# Fitting a helical minibinder to PilT

A tryptophan projects from a helix of the bacterial twitching motility protein PilT, offering a broad ring to pack against and an NH group for hydrogen bonding. It belongs to the site addressed here by a 91-residue minibinder. Every structure and outcome below is a prediction, and none rests on a binding measurement.

Target sequence: MKLLLDTHTFLWLDGSPEQLSPVALSACEESGNQLYLSVVSAWEIQIKHQINRLQLDVPLDKMIQGQRFTNDLNILSVELHHIYMLQQLPLHHNDPFDRLLIAQAKAEHMQLVSADGRFEPYLVDVIW

Starting binder sequence: STPAERKLLAEVIAELLRQFSNLMIIVYKNLDSDDEDEKDELKEEFDKLADELQEYIDEMKEKYPDNQDIQDQLEIAKVLKEERQRFIYSQ

Predicted structure:
Amino acid sequence: MKLLLDTHTFLWLDGSPEQLSPVALSACEESGNQLYLSVVSAWEIQIKHQINRLQLDVPLDKMIQGQRFTNDLNILSVELHHIYMLQQLPLHHNDPFDRLLIAQAKAEHMQLVSADGRFEPYLVDVIW
Amino acid sequence: STPAERKLLAEVIAELLRQFSNLMIIVYKNLDSDDEDEKDELKEEFDKLADELQEYIDEMKEKYPDNQDIQDQLEIAKVLKEERQRFIYSQ
Repeated sequence: MKLLLDTHTFLWLDGSPEQLSPVALSACEESGNQLYLSVVSAWEIQIKHQINRLQLDVPLDKMIQGQRFTNDLNILSVELHHIYMLQQLPLHHNDPFDRLLIAQAKAEHMQLVSADGRFEPYLVDVIW
Repeated sequence: STPAERKLLAEVIAELLRQFSNLMIIVYKNLDSDDEDEKDELKEEFDKLADELQEYIDEMKEKYPDNQDIQDQLEIAKVLKEERQRFIYSQ
């Protein structure tokens, strides 16, 4: 399966894996699964760090490099077909990055790994 | 692509990201605020920066009309800017 990590799931996987549900942790550790972090989530982390809403013990590039070696993490860029999918989504979502992550997961046929129960099942599969 | 074309694309992407980061900082400040006057000021600041980004997008579209890689990045930036604008005004 292709797994798209939300921002919190990535941060927990890197620093506090006990915060993942048993199902989410098992899915992330399964060798047959492909882990993805969106550049949108990396960007969110960097912005929140810059404005002191997020503390990083190590630089973000080192966190990502570590996960690339440990869990074979892949980076997902933003492509036009993600934007086309985004324009099809309902506009009621309040999280500034959630809509784009949903769009990417749908466009790439990925499962979203997220503890946030507010992701409605609009053809997006969520693991937790 | 040539080294010059790759450098140009990288410069356009870097400028788009710089301006987007400033917009997203405002979005996060708006989300954190419980003060309606502060939220209104943040929306005005967002609009000013969004207009500046649109001016940059329009300029680059006109300057490089046949560069598809640049045109694609400008379209992505435009859609994301409009999404963030609708979002901040829903708050």

Binder helix 1 runs from that tryptophan, target W43, past target I47 and I51 to R53. Binder helix 3 crosses target L80 and I83 and reaches P96 and R99. Each mutant is built on and compared with the reference, the best design so far, beginning with the starting binder. Replacements always refer to binder residues.

## F87→Y

Binder F87, on helix 3, rests against target N94 and P96. What does adding a hydroxyl do?

Predicted binding is essentially unchanged, and the reference stays. Y87 forms a hydrogen bond to the backbone of target N94 but leaves P96, so gain and loss may cancel.

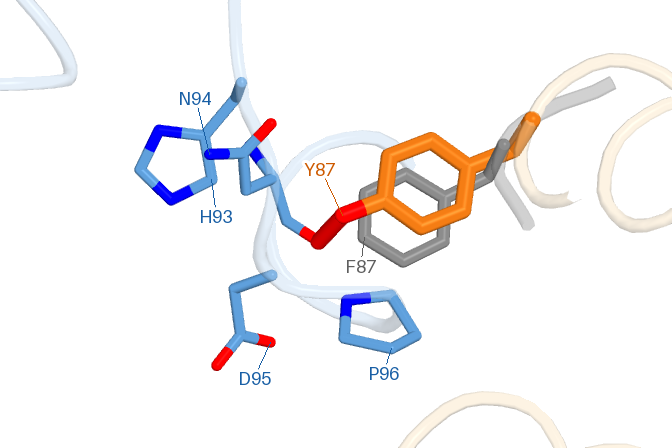
F87→Y, with the old side chain in gray, the new one in orange, and target H93, N94, D95 and P96 in blue. Each close-up shows one of several predicted models, with close polar atoms joined by dashes; the discussion ignores those that don't recur across predictions.

## E83→R

On helix 3, binder E83 touches target L86 and forms a salt bridge with R99. What follows from reversing its charge?

The mutant is heavily disfavored by the calculation and has no reliable bound arrangement. The likely cause is that attraction to target R99 becomes repulsion between two arginines.

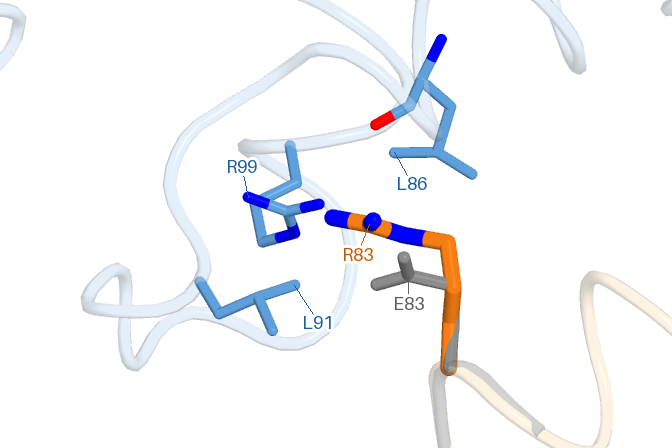
E83→R, overlaid on the reference pose, near target L86, L91 and R99.

## K29→Y and F87→Y

Binder K29, on helix 1, has no lasting target contact, while F87 meets target N94 and P96. How do tyrosines fare at both?

Predicted binding is stronger, and this mutant becomes the reference. Y29 grazes target I51 and R53, and Y87 lies against target D95 and P96. Binder R84 gains target F97 but loses its hydrogen bond to P96. Since F87→Y alone is neutral, K29→Y probably matters, alone or in combination, though its faint contacts hardly explain why.

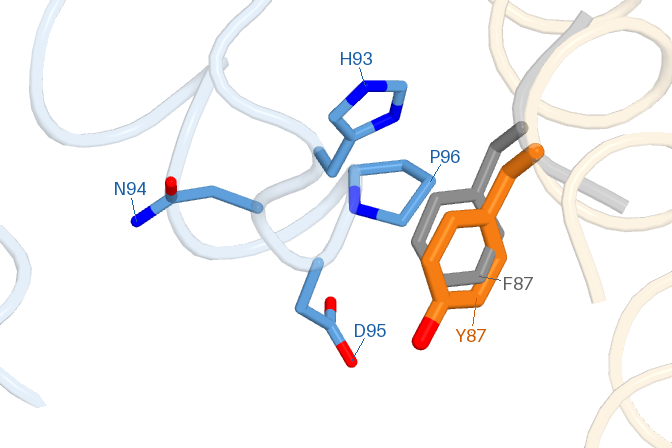
F87→Y beside target H93, N94, D95 and P96.

## D32→E, R84→M and Y87→R

Binder D32 pairs with target R53, R84 touches target P96 and F97, and Y87 covers target D95 and P96. What happens when all three change?

The mutant is expected to be a weaker binder and is set aside. E32 keeps the salt bridge and R87 hydrogen-bonds to the backbone of target N94, but M84 retains only target P96. Reduced packing around this loop may outweigh the new bond.

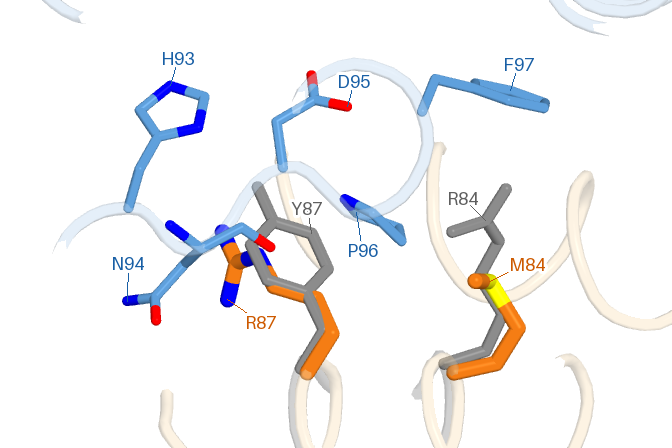
Y87→R and R84→M with target H93 through F97.

## S21→I, D32→Y and V79→N

Binder S21 hydrogen-bonds to target W43, D32 pairs with target R53, and V79 sits against target I83 and Q87. How does the site respond to rearranged polarity?

Predicted binding is far weaker, with no dependable pose, so the reference stands. Isoleucine cannot make the hydrogen bond, tyrosine lacks the charge, and asparagine brings an amide to a partly nonpolar patch. Any of these could contribute.

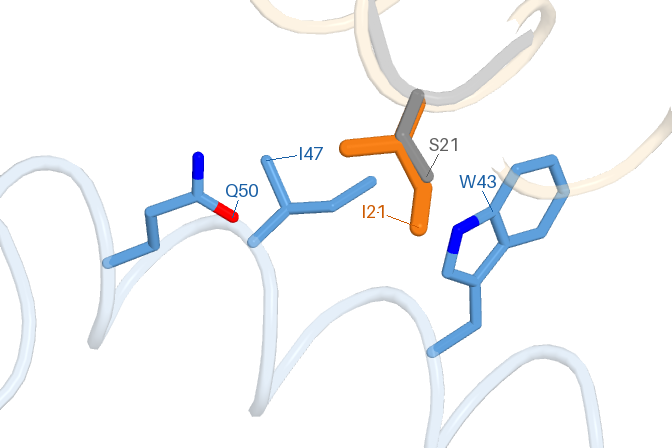
S21→I, superimposed on the reference pose, with target W43, I47 and Q50.

## F20→Y, Y29→T and E75→D

Binder F20 leans on target W43, Y29 brushes target I51 and R53, and E75 lies along target L80. What comes of one added hydroxyl and two smaller side chains?

The combination is predicted to diminish binding sharply. Y20 still meets target W43, but T29 loses contact, D75 scarcely reaches target L80, and binder L80 separates from target L100. Packing losses on both helices plausibly add up.

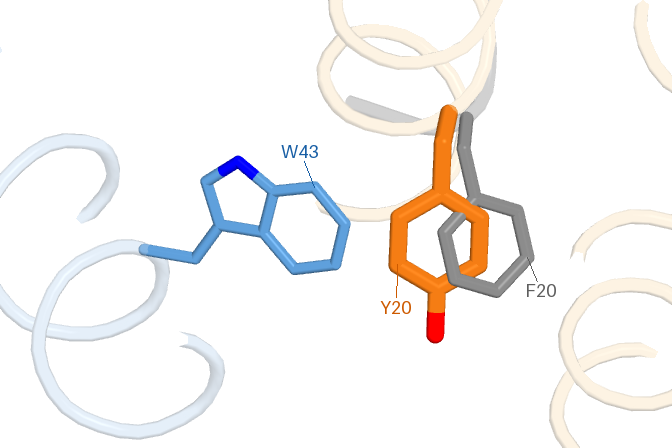
F20→Y next to target W43.

## L17→K, Y28→A and I76→L

Binder L17 touches target W43, Y28 spans target I47, K48, I51 and F97, and I76 meets target V78, E79 and I83. How do lysine, alanine and leucine compare?

The calculation strongly disfavors them and cannot place the binder with confidence. Removing the widely connected Y28 ring is a natural suspect, though the other replacements may share the blame.

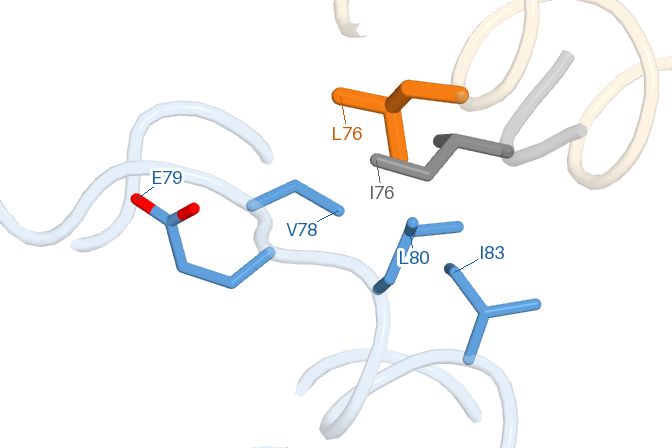
I76→L among target V78, E79, L80 and I83.

## Y29→I and I76→V

Binder Y29 skims target I51 and R53, and I76 contacts target V78, E79 and I83. What do smaller, branched side chains do here?

The result is expected to be a much weaker binder. I29 only grazes target R53, V76 touches target V78, L80 and I83, and binder R84 loses target F97. These modest shifts do not fully explain so large a drop.

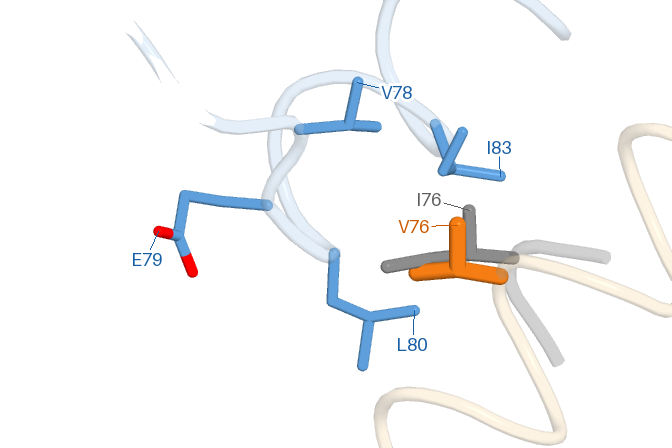
I76→V facing target V78, E79, L80 and I83.

## E83→V and Y87→F

Binder E83 contacts target L86 and R99, while Y87 covers target D95 and P96. What if both lose their polar groups?

Predicted binding is much weaker, and no trustworthy pose emerges. Phenylalanine and tyrosine rank alike at position 87 in the starting binder, so losing the salt bridge to target R99 is the likelier cause.

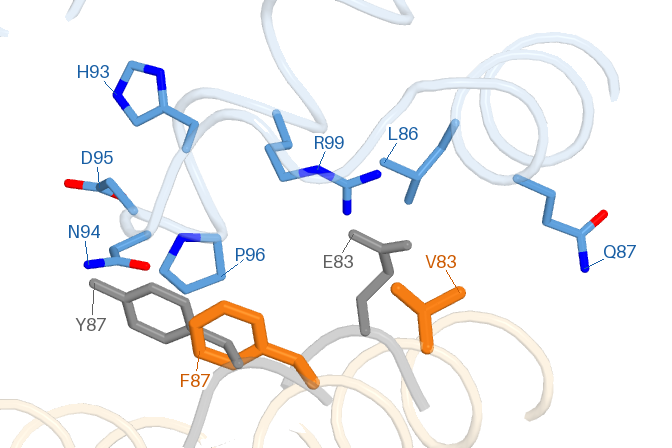
Y87→F and E83→V with target L86, N94, D95, P96 and R99.

## F20→L, E75→D and E83→R

Binder F20 touches target W43, E75 touches target L80, and E83 pairs with target R99. How does the charge reversal behave alongside two smaller residues?

It is again strongly disfavored by the calculation, with the binder's placement uncertain. E83→R alone causes a large drop, so this mutant says little about the other two replacements.

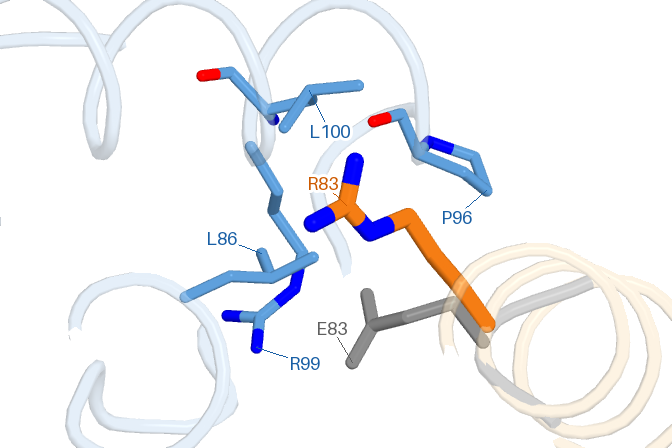
E83→R, laid over the reference pose, near target L86, P96, R99 and L100.

## E75→Y

Binder E75 lies against target L80 without a charged partner on the target. What does an aromatic ring do in its place?

This replacement is predicted to boost binding and joins the reference. Y75 keeps target L80, adds I83 and hydrogen-bonds to Q87. Tyrosine seems suited to this mixed surface: its ring covers nonpolar side chains while its hydroxyl reaches an amide.

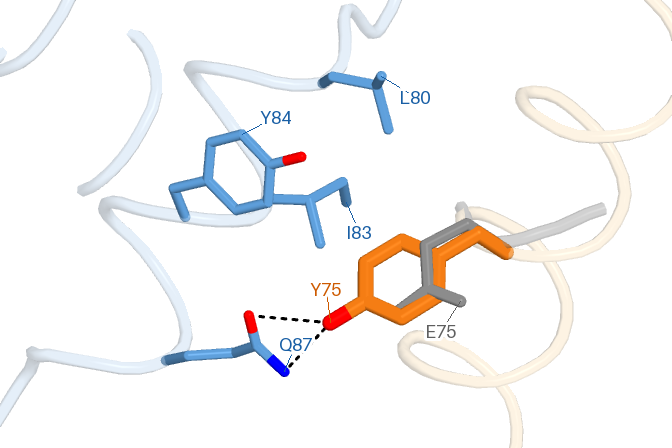
E75→Y with target L80, I83, Y84 and Q87.

## V79→A, L80→M and E83→D

Binder V79 meets target I83 and Q87, binder L80 meets target I83 and L100, and E83 pairs with target R99. What does reshaping this stretch of helix 3 bring?

Predicted binding is weaker, and the reference holds. D83 preserves the salt bridge, but A79 barely reaches its neighbors, M80 trades target I83 for W43, and binder Y87 leaves target D95 and P96. Keeping the charge apparently cannot offset the altered packing.

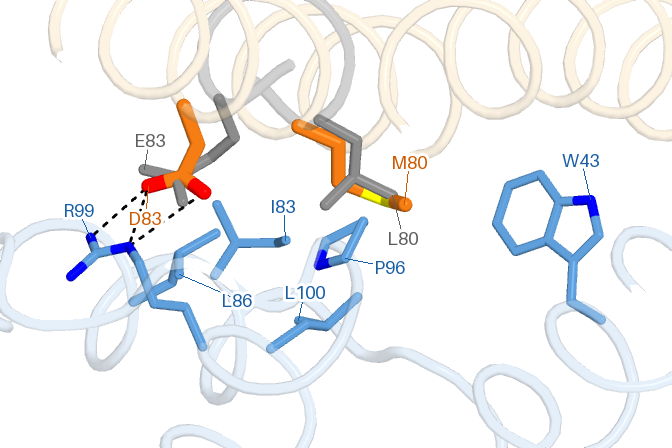
L80→M and E83→D with target W43, I83, L86, R99 and L100.

## M24→L, L31→E and R84→V

Binder M24 contacts target W43, I47 and F97, L31 has no steady partner, and R84 touches target P96 and F97. What is the effect of these replacements, which make the binder more negative?

The mutant is favored by the calculation, and all three carry forward. L24 keeps the same neighbors, V84 rests on target P96, and E31 forms a salt bridge with target R53, despite lying near the negative D95. Both the new bridge and removal of a positive charge near target R99 may help.

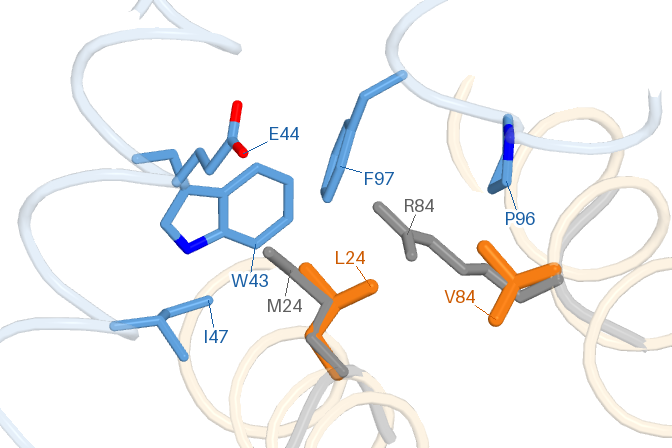
M24→L and R84→V with target W43, E44, I47, P96 and F97.

## Y28→M, D32→Y and I76→V

Binder Y28 lies across target I47, K48, I51 and R53, D32 pairs with that arginine, and I76 meets target V78, L80 and I83. How do methionine, tyrosine and valine serve?

They are predicted to diminish binding. M28 still packs broadly and Y32 touches target I51 and R53, but a hydrogen bond and a salt bridge to R53 disappear. V76 keeps only target I83. Either the polar losses or the thinner packing could be responsible.

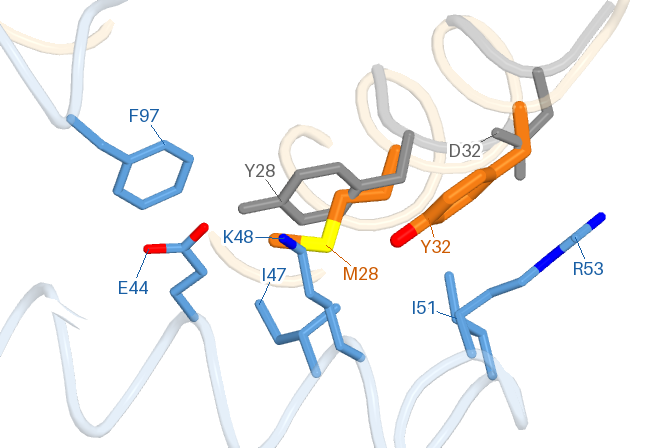
Y28→M and D32→Y with target E44, I47, K48, I51, R53 and F97.

## I76→K

Binder I76 sits among target V78, L80 and I83. What happens when a charged residue takes this spot?

Predicted binding is about the same, so isoleucine stays. K76 lies against target E79, L80 and I83 and hydrogen-bonds to the backbone of V78. Lysine's long hydrocarbon stem probably stands in for isoleucine while its tip finds a polar partner.

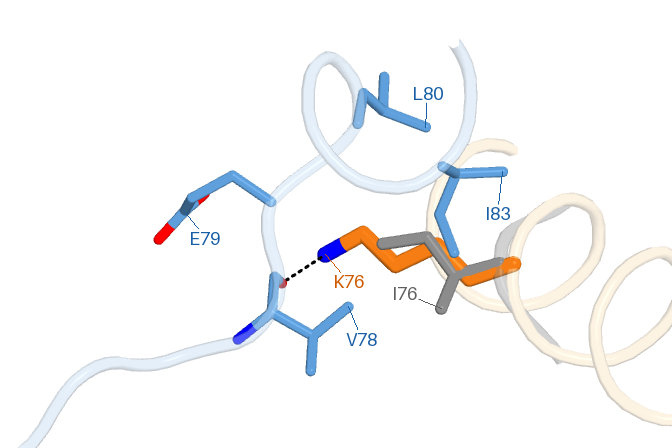
I76→K beside target V78, E79, L80 and I83.

## L17→P, Y29→F and D32→P

Binder L17 touches target W43, Y29 now rests on target I51, and D32 pairs with target R53. How does helix 1 take two prolines and a phenylalanine?

This mutant is expected to be a weaker binder. All three positions keep their neighbors, but P32 cannot form the salt bridge. Proline also lacks the backbone NH used in helical hydrogen bonds, which may add to the cost.

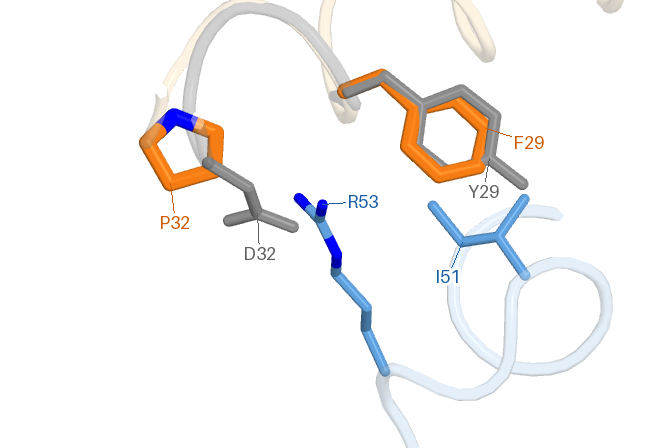
Y29→F and D32→P near target I51 and R53.

## F20→L, L24→M and I76→M

Binder F20 touches target W43, L24 meets target W43, I47 and F97, and I76 meets target V78, L80 and I83. What does exchanging these for other nonpolar residues do?

Predicted binding is stronger, making this the new reference. L20 stays on target W43, M24 keeps only target F97, and M76 lies against target E79, L80 and I83. Binder S21 gains target I47, and E31 is no longer close to target D95. A subtly better fit is plausible, but no single replacement can be credited.

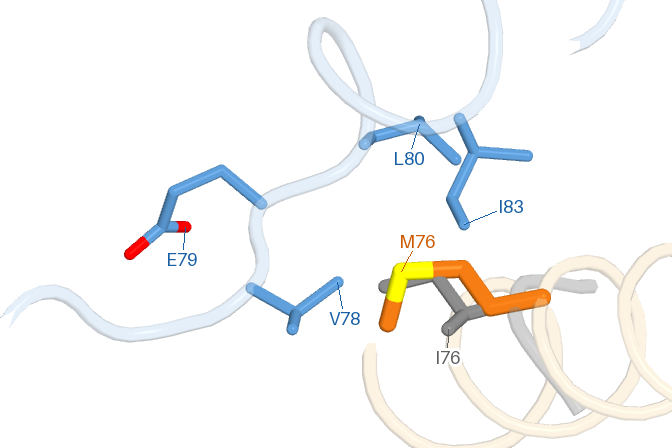
I76→M with target V78, E79, L80 and I83.

## D32→W and Y75→G

Binder D32 pairs with target R53, while Y75 covers target L80 and Y84 and hydrogen-bonds to Q87. What if one helix gains a ring and the other loses one?

The calculation disfavors the exchange. Neither new residue holds a target contact, and binder E31 also loses its salt bridge to target R53. Tryptophan's bulk apparently does not make up for the missing charge pairs and tyrosine contacts.

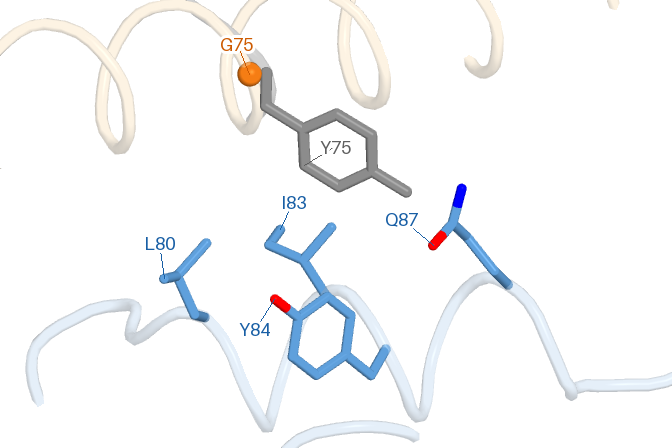
Y75→G opposite target L80, I83, Y84 and Q87.

## L17→V and S21→T

Binder L17 rests on target W43, while S21 hydrogen-bonds to that ring and touches target I47. How do valine and threonine compare?

Predicted binding hardly changes, and the reference is kept. V17 only brushes target W43, but T21 preserves both of serine's interactions, presumably because it too carries a hydroxyl.

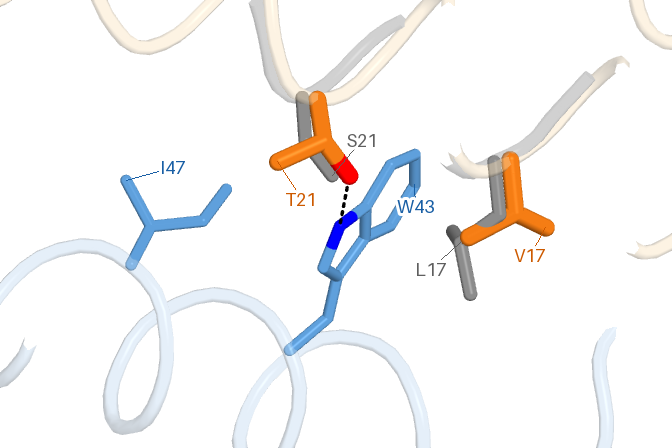
S21→T and L17→V with target W43 and I47.

## What PilT wants from a binder

The best design overall carries F20→L, K29→Y, L31→E, E75→Y, I76→M, R84→V and F87→Y, with position 24 back at methionine. Its interface is confidently modelled, and its predicted binding is far stronger than the starting binder's.

Its sequence: STPAERKLLAEVIAELLRQLSNLMIIVYYNEDSDDEDEKDELKEEFDKLADELQEYIDEMKEKYPDNQDIQDQLYMAKVLKEEVQRYIYSQ

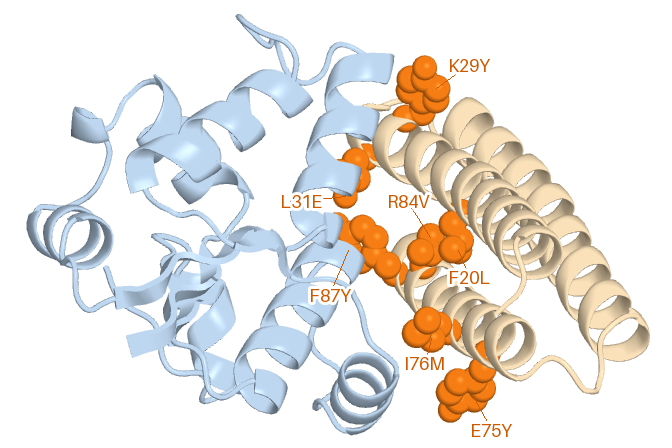
The whole final complex, with the target in pale blue, the binder in pale orange, and side chains that differ from the start as orange spheres.

On binder helix 1, the predictions favor nonpolar residues at 17 and 20 against target W43, with a small hydroxyl-bearing residue at 21 to hydrogen-bond to it. Methionine or leucine at 24 meets target F97, tyrosines at 28 and 29 cover the patch around target I51, and acids at 31 and 32 pair with target R53. These preferences come from combined replacements, so each is tentative.

On helix 3, the clearest predicted preferences are an acid at 83, facing target R99, and tyrosine at 75, spanning target L80 and Q87. Position 76 suits a side chain with ample hydrocarbon, such as methionine, and tolerates lysine. Valine at 79 and leucine at 80 cover target I83, while valine at 84 and an aromatic ring at 87 cover target P96.

Above all, the predictions argue against a positive charge at binder position 83. They also disfavor combinations that remove the acid at 32 or 83, shrink the side chains at 28, 75, 76 or 79, or put prolines into helix 1.